The target is an FHA domain-containing protein from the archaeon Thermocladium. The site considered here runs along an exposed β-strand and into neighboring loops, where hydrophobic and acidic side chains lie close together.

Target sequence: MSSGETIDAKNLRDETRRAEEKGGKIVITFVEIPLDSIKSTKVEIDPDIMEEITIGRAPDNMVVVPDMTVSRHHAVLSIGERGEMILKDLSSKNGTYMMINGAFSKIEKQEVYDGALIKLGLYTIIKINRQPRATPP

The starting design is a 67-residue minibinder: QVLYSMSNSPYGGITPKIELLDNGNFLFIVTDKNGKVHTKEVKPKKSPKKSFKKIFKKFKKFVKKFL

Predicted starting complex, target first:
Amino acid sequence: MSSGETIDAKNLRDETRRAEEKGGKIVITFVEIPLDSIKSTKVEIDPDIMEEITIGRAPDNMVVVPDMTVSRHHAVLSIGERGEMILKDLSSKNGTYMMINGAFSKIEKQEVYDGALIKLGLYTIIKINRQPRATPP
Amino acid sequence: QVLYSMSNSPYGGITPKIELLDNGNFLFIVTDKNGKVHTKEVKPKKSPKKSFKKIFKKFKKFVKKFL
């Protein structure tokens, strides 16, 4: 469609096809974080338009993580054409870890499963989910 | 359609959101810490997908005004 996507994408009237191509929304939840006021906060992202989601302490990130142990530009979540999610550490100071077999394992570039738990730095844990599209009756 | 939203923000109660409108424009929406809603409609120069990186930069500048 478009990345080359045109503003006329809706004229190709089969919106169900498009939803199936990328999957549902991406939801990032702060499960643990030093700033309790944003615990359980969610960031919702439409993968049809947003193919790279930046994660870090700096305010220019799409997912801003207020944790001093998280690098200013810590990681990036990339969304492939088939909806695959790939998380890449951006040479962060304290690392990026994914829960694998009951333990947080350090990653540099890793495909992320629906429901994956990711530790960023020393304290912050996020959960990355796919959320099905709401379907009206 | 909602492209990006945060249910609570590290900006102290500011809730930022971006919608894609039916006319192909982006709508920036910020609810500030007092509950007041601020919006800005921005027309992309290219398709919404190709424009989004530049649009997000404009969005962050818009959000900064309410920090």
């Amino acid at each position: 469609m478009s990345s080359g996507e045109t503003i006329d994408a809706k004229n190709l009237r089969d919106e169900t096809r498009r939803a199936e191509e990328k999957g549902g929304k991406i939801v990032i939840t702060f499960v643990e974080i030093p700033l309790d006021s944003i615990k359980s906060t969610k960031v919702e992202i439409d993968p049809d338009i947003m193919e790279e989601i930046t994660i870090g302490r700096a305010p220019d990130n799409m997912v801003v993580v207020p944790d001093m142990t998280v690098s200013r530009h810590h990681a990036v979540l990339s969304i492939g054409e088939r909806g695959e999610m790939i998380l890449k550490d951006l040479s962060s100071k304290n690392g990026t870890y994914m829960m694998i077999n009951g333990a947080f394992s350090k990653i540099e570039k890793q495909e992320v499963y629906d429901g994956a738990l990711i530790k960023l730095g020393l304290y912050t844990i996020i959960k990355i989910n796919r959320q099905p599209r709401a379907t009206p009756p | 359609q909602v492209l990006y939203s945060m249910s609570n923000s590290p900006y102290g109660g500011i809730t930022p959101k971006i919608e894609l409108l039916d006319n192909g424009n982006f709508l920036f929406i910020v609810t500030d810490k007092n509950g007041k809603v601020h919006t800005k409609e921005v027309k992309p120069k290219k398709s919404p997908k190709k424009s989004f990186k530049k649009i997000f930069k404009k969005f962050k500048k818009f959000v900064k005004k309410f920090l």

The binder's first strand pairs with the target's backbone at K42, E44 and D46, while its helix lies across target residues I49, M50 and M62 and presents lysines to the acidic groups nearby. All effects on binding are estimated from modeled structures, and neither has been checked by experiment.

The first step changes two of the binder's helix lysines. If K53R/K60S is made, the binder is predicted to bind about equally well. K53 forms a salt bridge with target E52, and K60 rests against target D60 and hydrogen-bonds to the backbone of N61. Their replacements only graze the target, so the contacts do not explain the even result. The starting design stays.

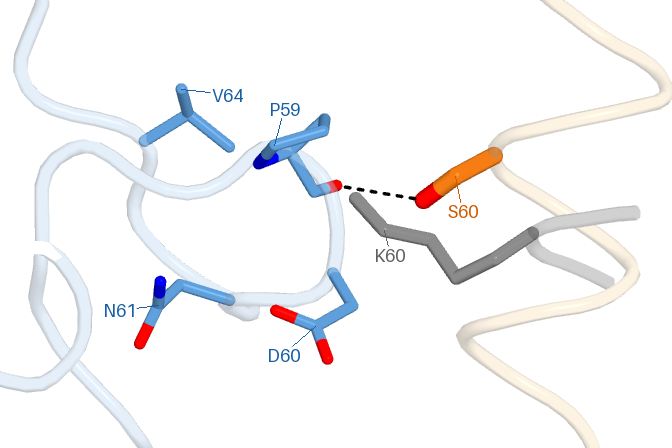
Binder mutation K60S, old side chain in gray and new in orange, with target P59, D60, N61 and V64 in blue. Dashes in these pictures mark polar contacts in a single prediction; only those that persist from model to model count as bonds in the text.

The Q1N/Y4I/D22L/K50E change is predicted to hurt binding severely, and the variant cannot be placed reliably on the target. Of the original residues, only Y4 is substantially engaged, lying against target V43 and M50 and hydrogen-bonding to the M62 backbone. Its loss is a plausible cause, though the four mutations are not separated.

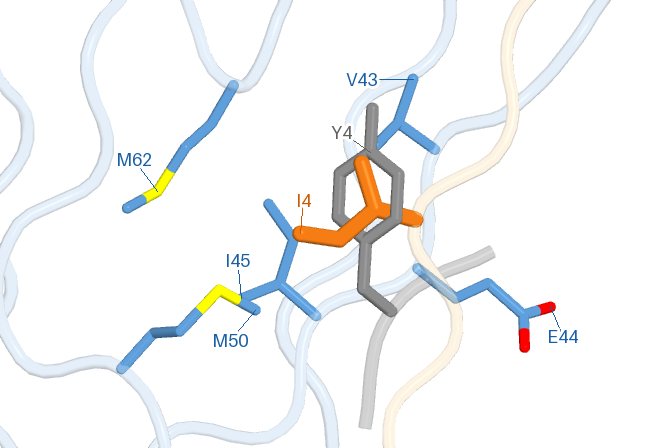
Y4I with target V43, E44, I45, M50 and M62.

Modeling places V2I about level with the best design so far, and it is not adopted. This first-strand valine only brushes target D46, and isoleucine adds merely a glancing contact with target K25.

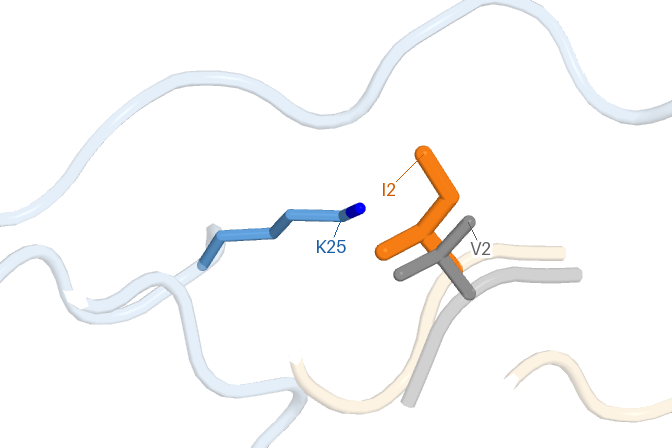
V2I beside target K25.

If M6Y/Y11R/S47N/K50M is made, the binder is expected to bind worse. Y6 keeps the methionine's contacts with target T41 and V43 and adds a hydrogen bond to the V64 backbone. However, binder position 11 loses its light contact with target P59 and V64, the pose shifts, and the salt bridge to target E52 breaks. Binder positions 47 and 50 remain off the interface. The new bond apparently cannot offset the rearrangement.

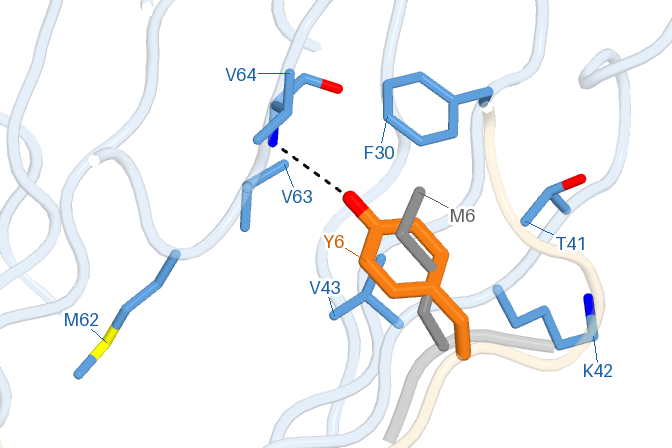
M6Y among target F30, T41, V43 and V64.

The F52I change, in the binder's helix, is predicted to help binding. Phenylalanine contacts target I49, M50 and M62. Isoleucine keeps I49 and M50, and binder F56, one turn along, now reaches M50 too. The smaller side chain may let the helix settle more comfortably on this hydrophobic patch. F52I is carried forward.

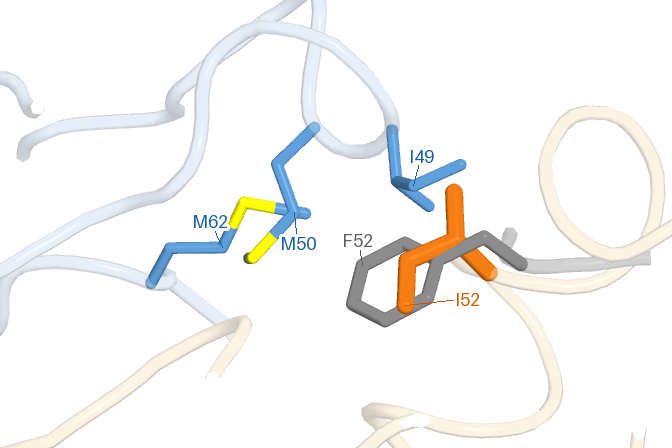
F52I with target I49, M50 and M62.

Modeling ranks L20V/F56Y below the best design so far. On the binder's second strand, the shorter valine nearly loses leucine's contact with target I49. In the helix, Y56 retains target M50 and M62 and hydrogen-bonds to the N61 backbone, while binder K60 loses its own bond to that residue. Either the thinner packing or this exchange could be responsible.

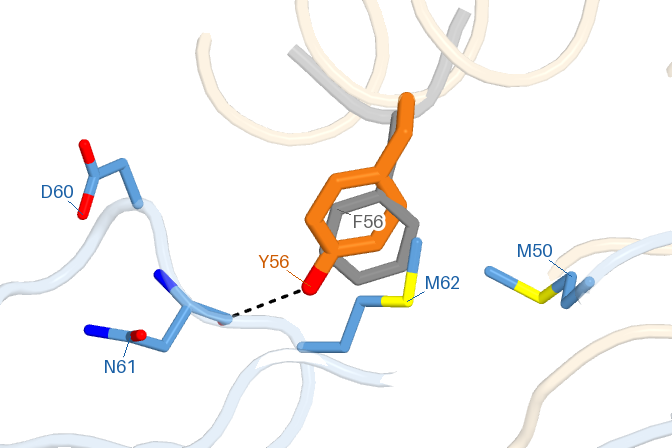
F56Y with target M50, D60, N61 and M62.

If F56M is made, the binder is predicted to bind worse. Methionine still meets target M50 and M62, although binder M6 slips away from target T41. A flexible chain probably covers these two target methionines less effectively than a broad, rigid ring.

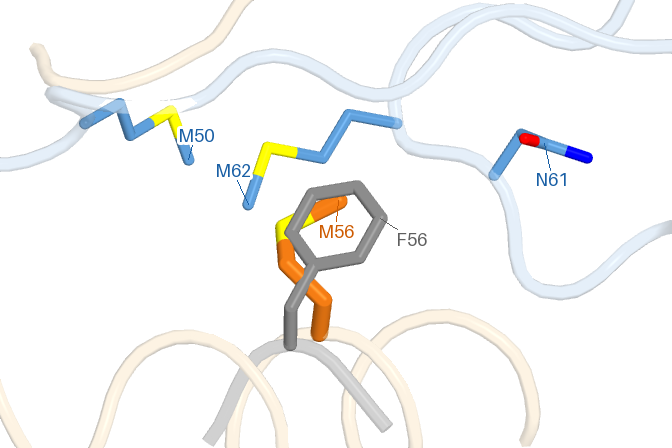
F56M with target M50, N61 and M62.

The N8K/L67Q change is computed to help binding. In the loop after the binder's first strand, N8 only skims target S37 and T41, whereas the longer lysine lies against T41, which binder M6 releases. Position 67 has no lasting target contact in either form. K8 is the likelier contributor but is not tested alone, and both mutations are kept.

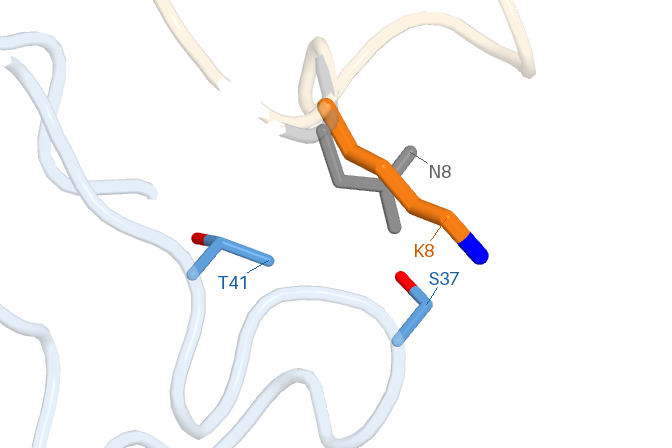
N8K near target S37 and T41.

Modeling puts M6F/T15D/P16E/K36N above the best design so far. Where M6 contacts target V43, F6 spans F30, V43 and V64, a nonpolar surface suited to a phenyl ring. Binder P10 also settles against target V64 and P66, and binder Y11 against P59, while binder L20 leaves target I49. The other three positions make no lasting contact but could influence the binder's shape, so the gain belongs to the set. All four are carried forward.

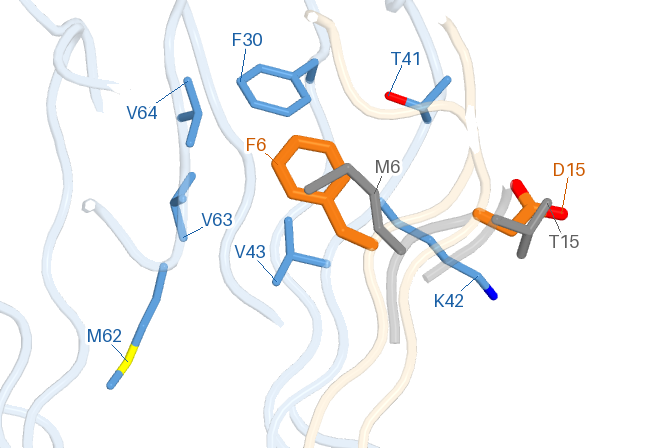
M6F and T15D, with target residues including F30, V43 and V64.

If L3H/K49F is made, the binder is predicted to bind far worse, and no dependable bound arrangement emerges. L3 normally pairs with the backbone of target D46 and nestles against D46 and I49, while binder K49 forms a salt bridge with target E51. The step replaces both a hydrophobic contact and a complementary charge, and either loss could matter.

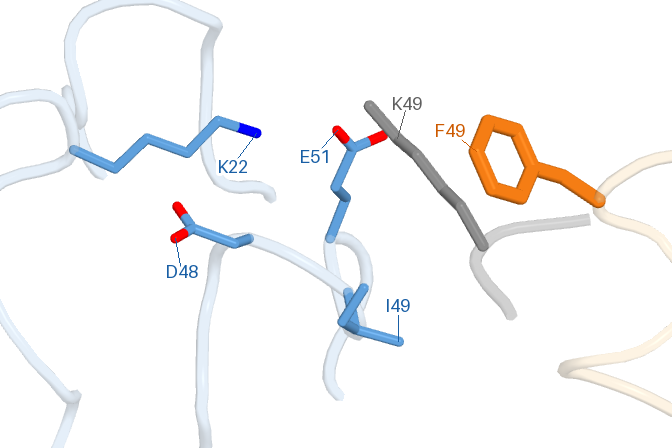
K49F, laid onto the earlier design's pose, with target K22, D48, I49 and E51.

The F6L change is predicted to be roughly neutral for binding. Leucine only brushes target T41, K42, V43 and V64 and loses F30. Binder S7 gives up a hydrogen bond to target K42, but binder K8 gains contact with target S40 and a backbone hydrogen bond to T41, which may compensate. F6 stays, although its ring appears dispensable.

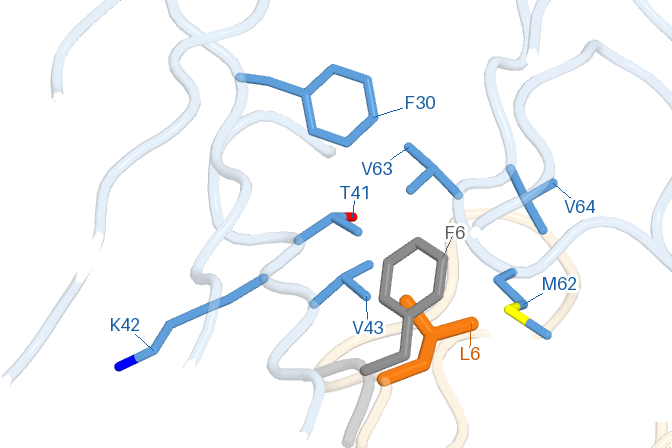
F6L among target F30, T41, K42, V43 and V64.

Modeling places S7K above the best design so far. At the end of the binder's first strand, serine hydrogen-bonds to the backbone of target K42 through both main chain and side chain, whereas lysine merely skirts T41 and K42. These contacts do not account for the improvement. S7K is retained.

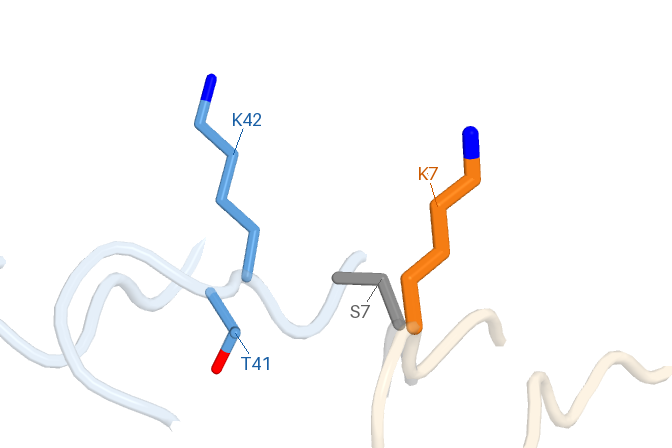
S7K beside target T41 and K42.

If Q1N/L3R/F6W/I52Y is made, the binder is expected to bind worse. R3 adds a salt bridge with target D46, W6 a hydrogen bond to target T41, and Y52 hydrogen bonds to the target backbone at E51 and E52. Meanwhile, binder position 1 loses its bond to target D46, F56 leaves target M50, and K60 loses its bonds to the target backbone at P59 and N61. The larger side chains seem to win contacts at the expense of existing ones.

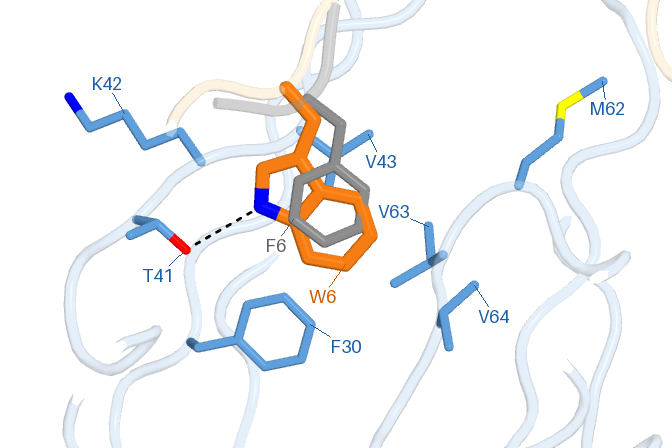
F6W among target F30, T41, V43, V63 and V64.

The K60R change is predicted to hurt binding greatly. Lysine lies along target D60 and hydrogen-bonds to the backbone of P59 and N61. Arginine keeps P59, exchanges N61 for M62 and leaves D60. Binder F6 and P10 also lose target V64 and P66, respectively. Since the charge is unchanged and serine is tolerated in the earlier pair, the bulk and bonding geometry of arginine are the likely problem.

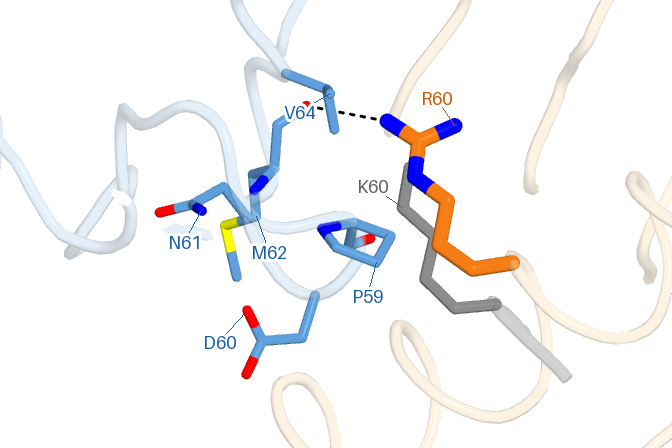
K60R with target P59, D60, N61, M62 and V64.

Modeling ranks Y4L far below the best design so far. Tyrosine stretches across target V43, M50 and M62 and hydrogen-bonds to the M62 backbone; leucine reaches only M50. The helix suffers too, as F56 leaves target M50 and K53 loses its salt bridge with target E52. Y4 thus appears to anchor the interface, consistent with the earlier step containing Y4I.

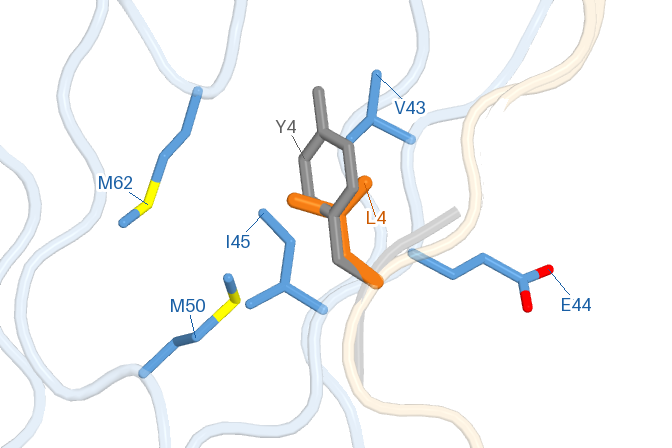
Y4L with target V43, E44, I45, M50 and M62.

If K8L/Y11F/F56M/K60R is made, the binder is predicted to bind far worse. Position 8 remains marginal, F11 loses target P59 and V64, and M56 and R60 each engage only target M62. Binder Y4 also loses its hydrogen bond. F56M and K60R are each unfavorable alone and probably contribute here.

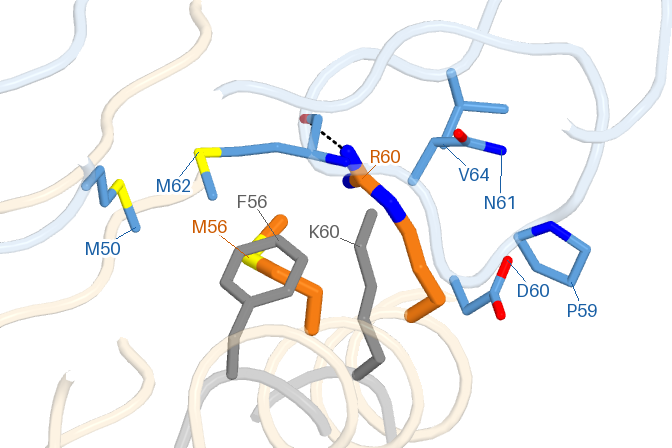
K60R and F56M with target M50, P59, D60, N61 and M62.

The F6Y change is computed to hurt binding. Tyrosine hydrogen-bonds to target T41 and lies along T41, K42 and V43, abandoning F30 and V64, while binder P10 loses target V64 and P66. Satisfying the hydroxyl seems to draw the ring away from its nonpolar seat.

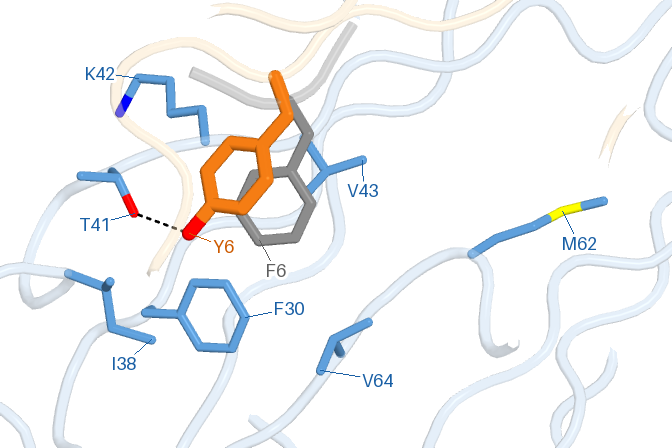
F6Y among target F30, T41, K42, V43 and V64.

Modeling places Q1H about level with the best design so far. Histidine preserves glutamine's hydrogen bond to target D46, suggesting that either polar side chain serves at the binder's N-terminus. Q1 is kept.

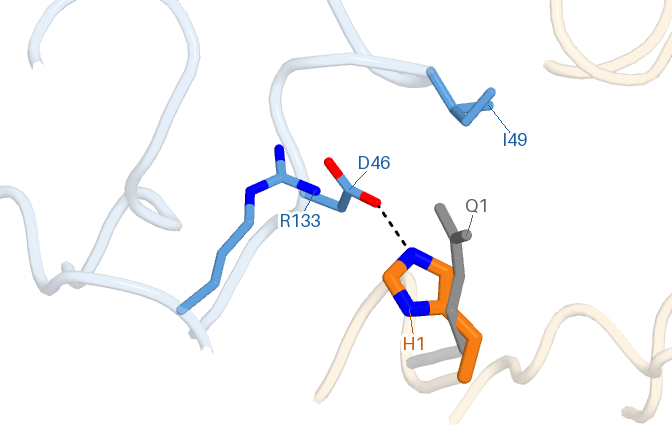
Q1H with target D46, I49 and R133.

The best design overall carries M6F/S7K/N8K/T15D/P16E/K36N/F52I/L67Q. It is predicted to bind far better than the starting design, and its interface is modeled with confidence.

Final sequence: QVLYSFKKSPYGGIDEKIELLDNGNFLFIVTDKNGNVHTKEVKPKKSPKKSIKKIFKKFKKFVKKFQ

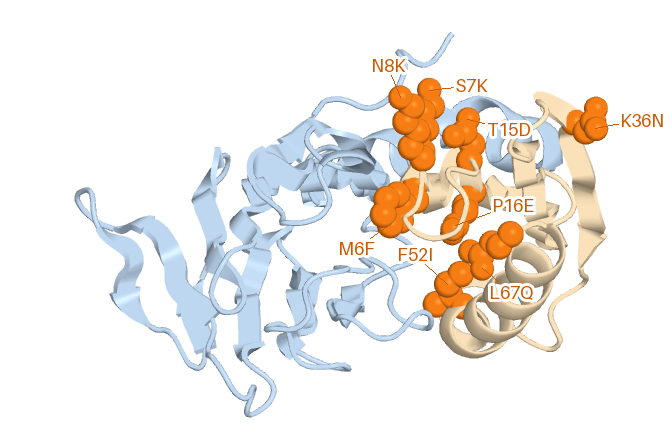
The final complex, with the target in pale blue, the binder in pale orange and side chains that differ from the start as orange spheres.

The predictions favor a binder that pairs its first strand with target E44 and D46 and covers the adjacent hydrophobic surface. Binder position 4 calls for tyrosine, which combines broad packing with a hydrogen bond to the target's M62 backbone. Position 6 suits a nonpolar side chain, phenylalanine or leucine, near target V43 and V64. On the helix, isoleucine at 52 and phenylalanine at 56 are preferred over the patch formed by target I49, M50 and M62.

Around this core, the favored design has lysines at 49 and 53 facing target E51 and E52, lysine at 60 beside the target's P59–N61 loop, and lysine at 7, whose benefit is unexplained. Positions 1 and 2 allow some variation, as do 53 and 60 in the K53R/K60S pair. The predictions argue against an aliphatic residue at 4, tyrosine at 6, methionine at 56, arginine at 60 and the L3H/K49F pair, and against bulky polar side chains whose new hydrogen bonds displace established contacts.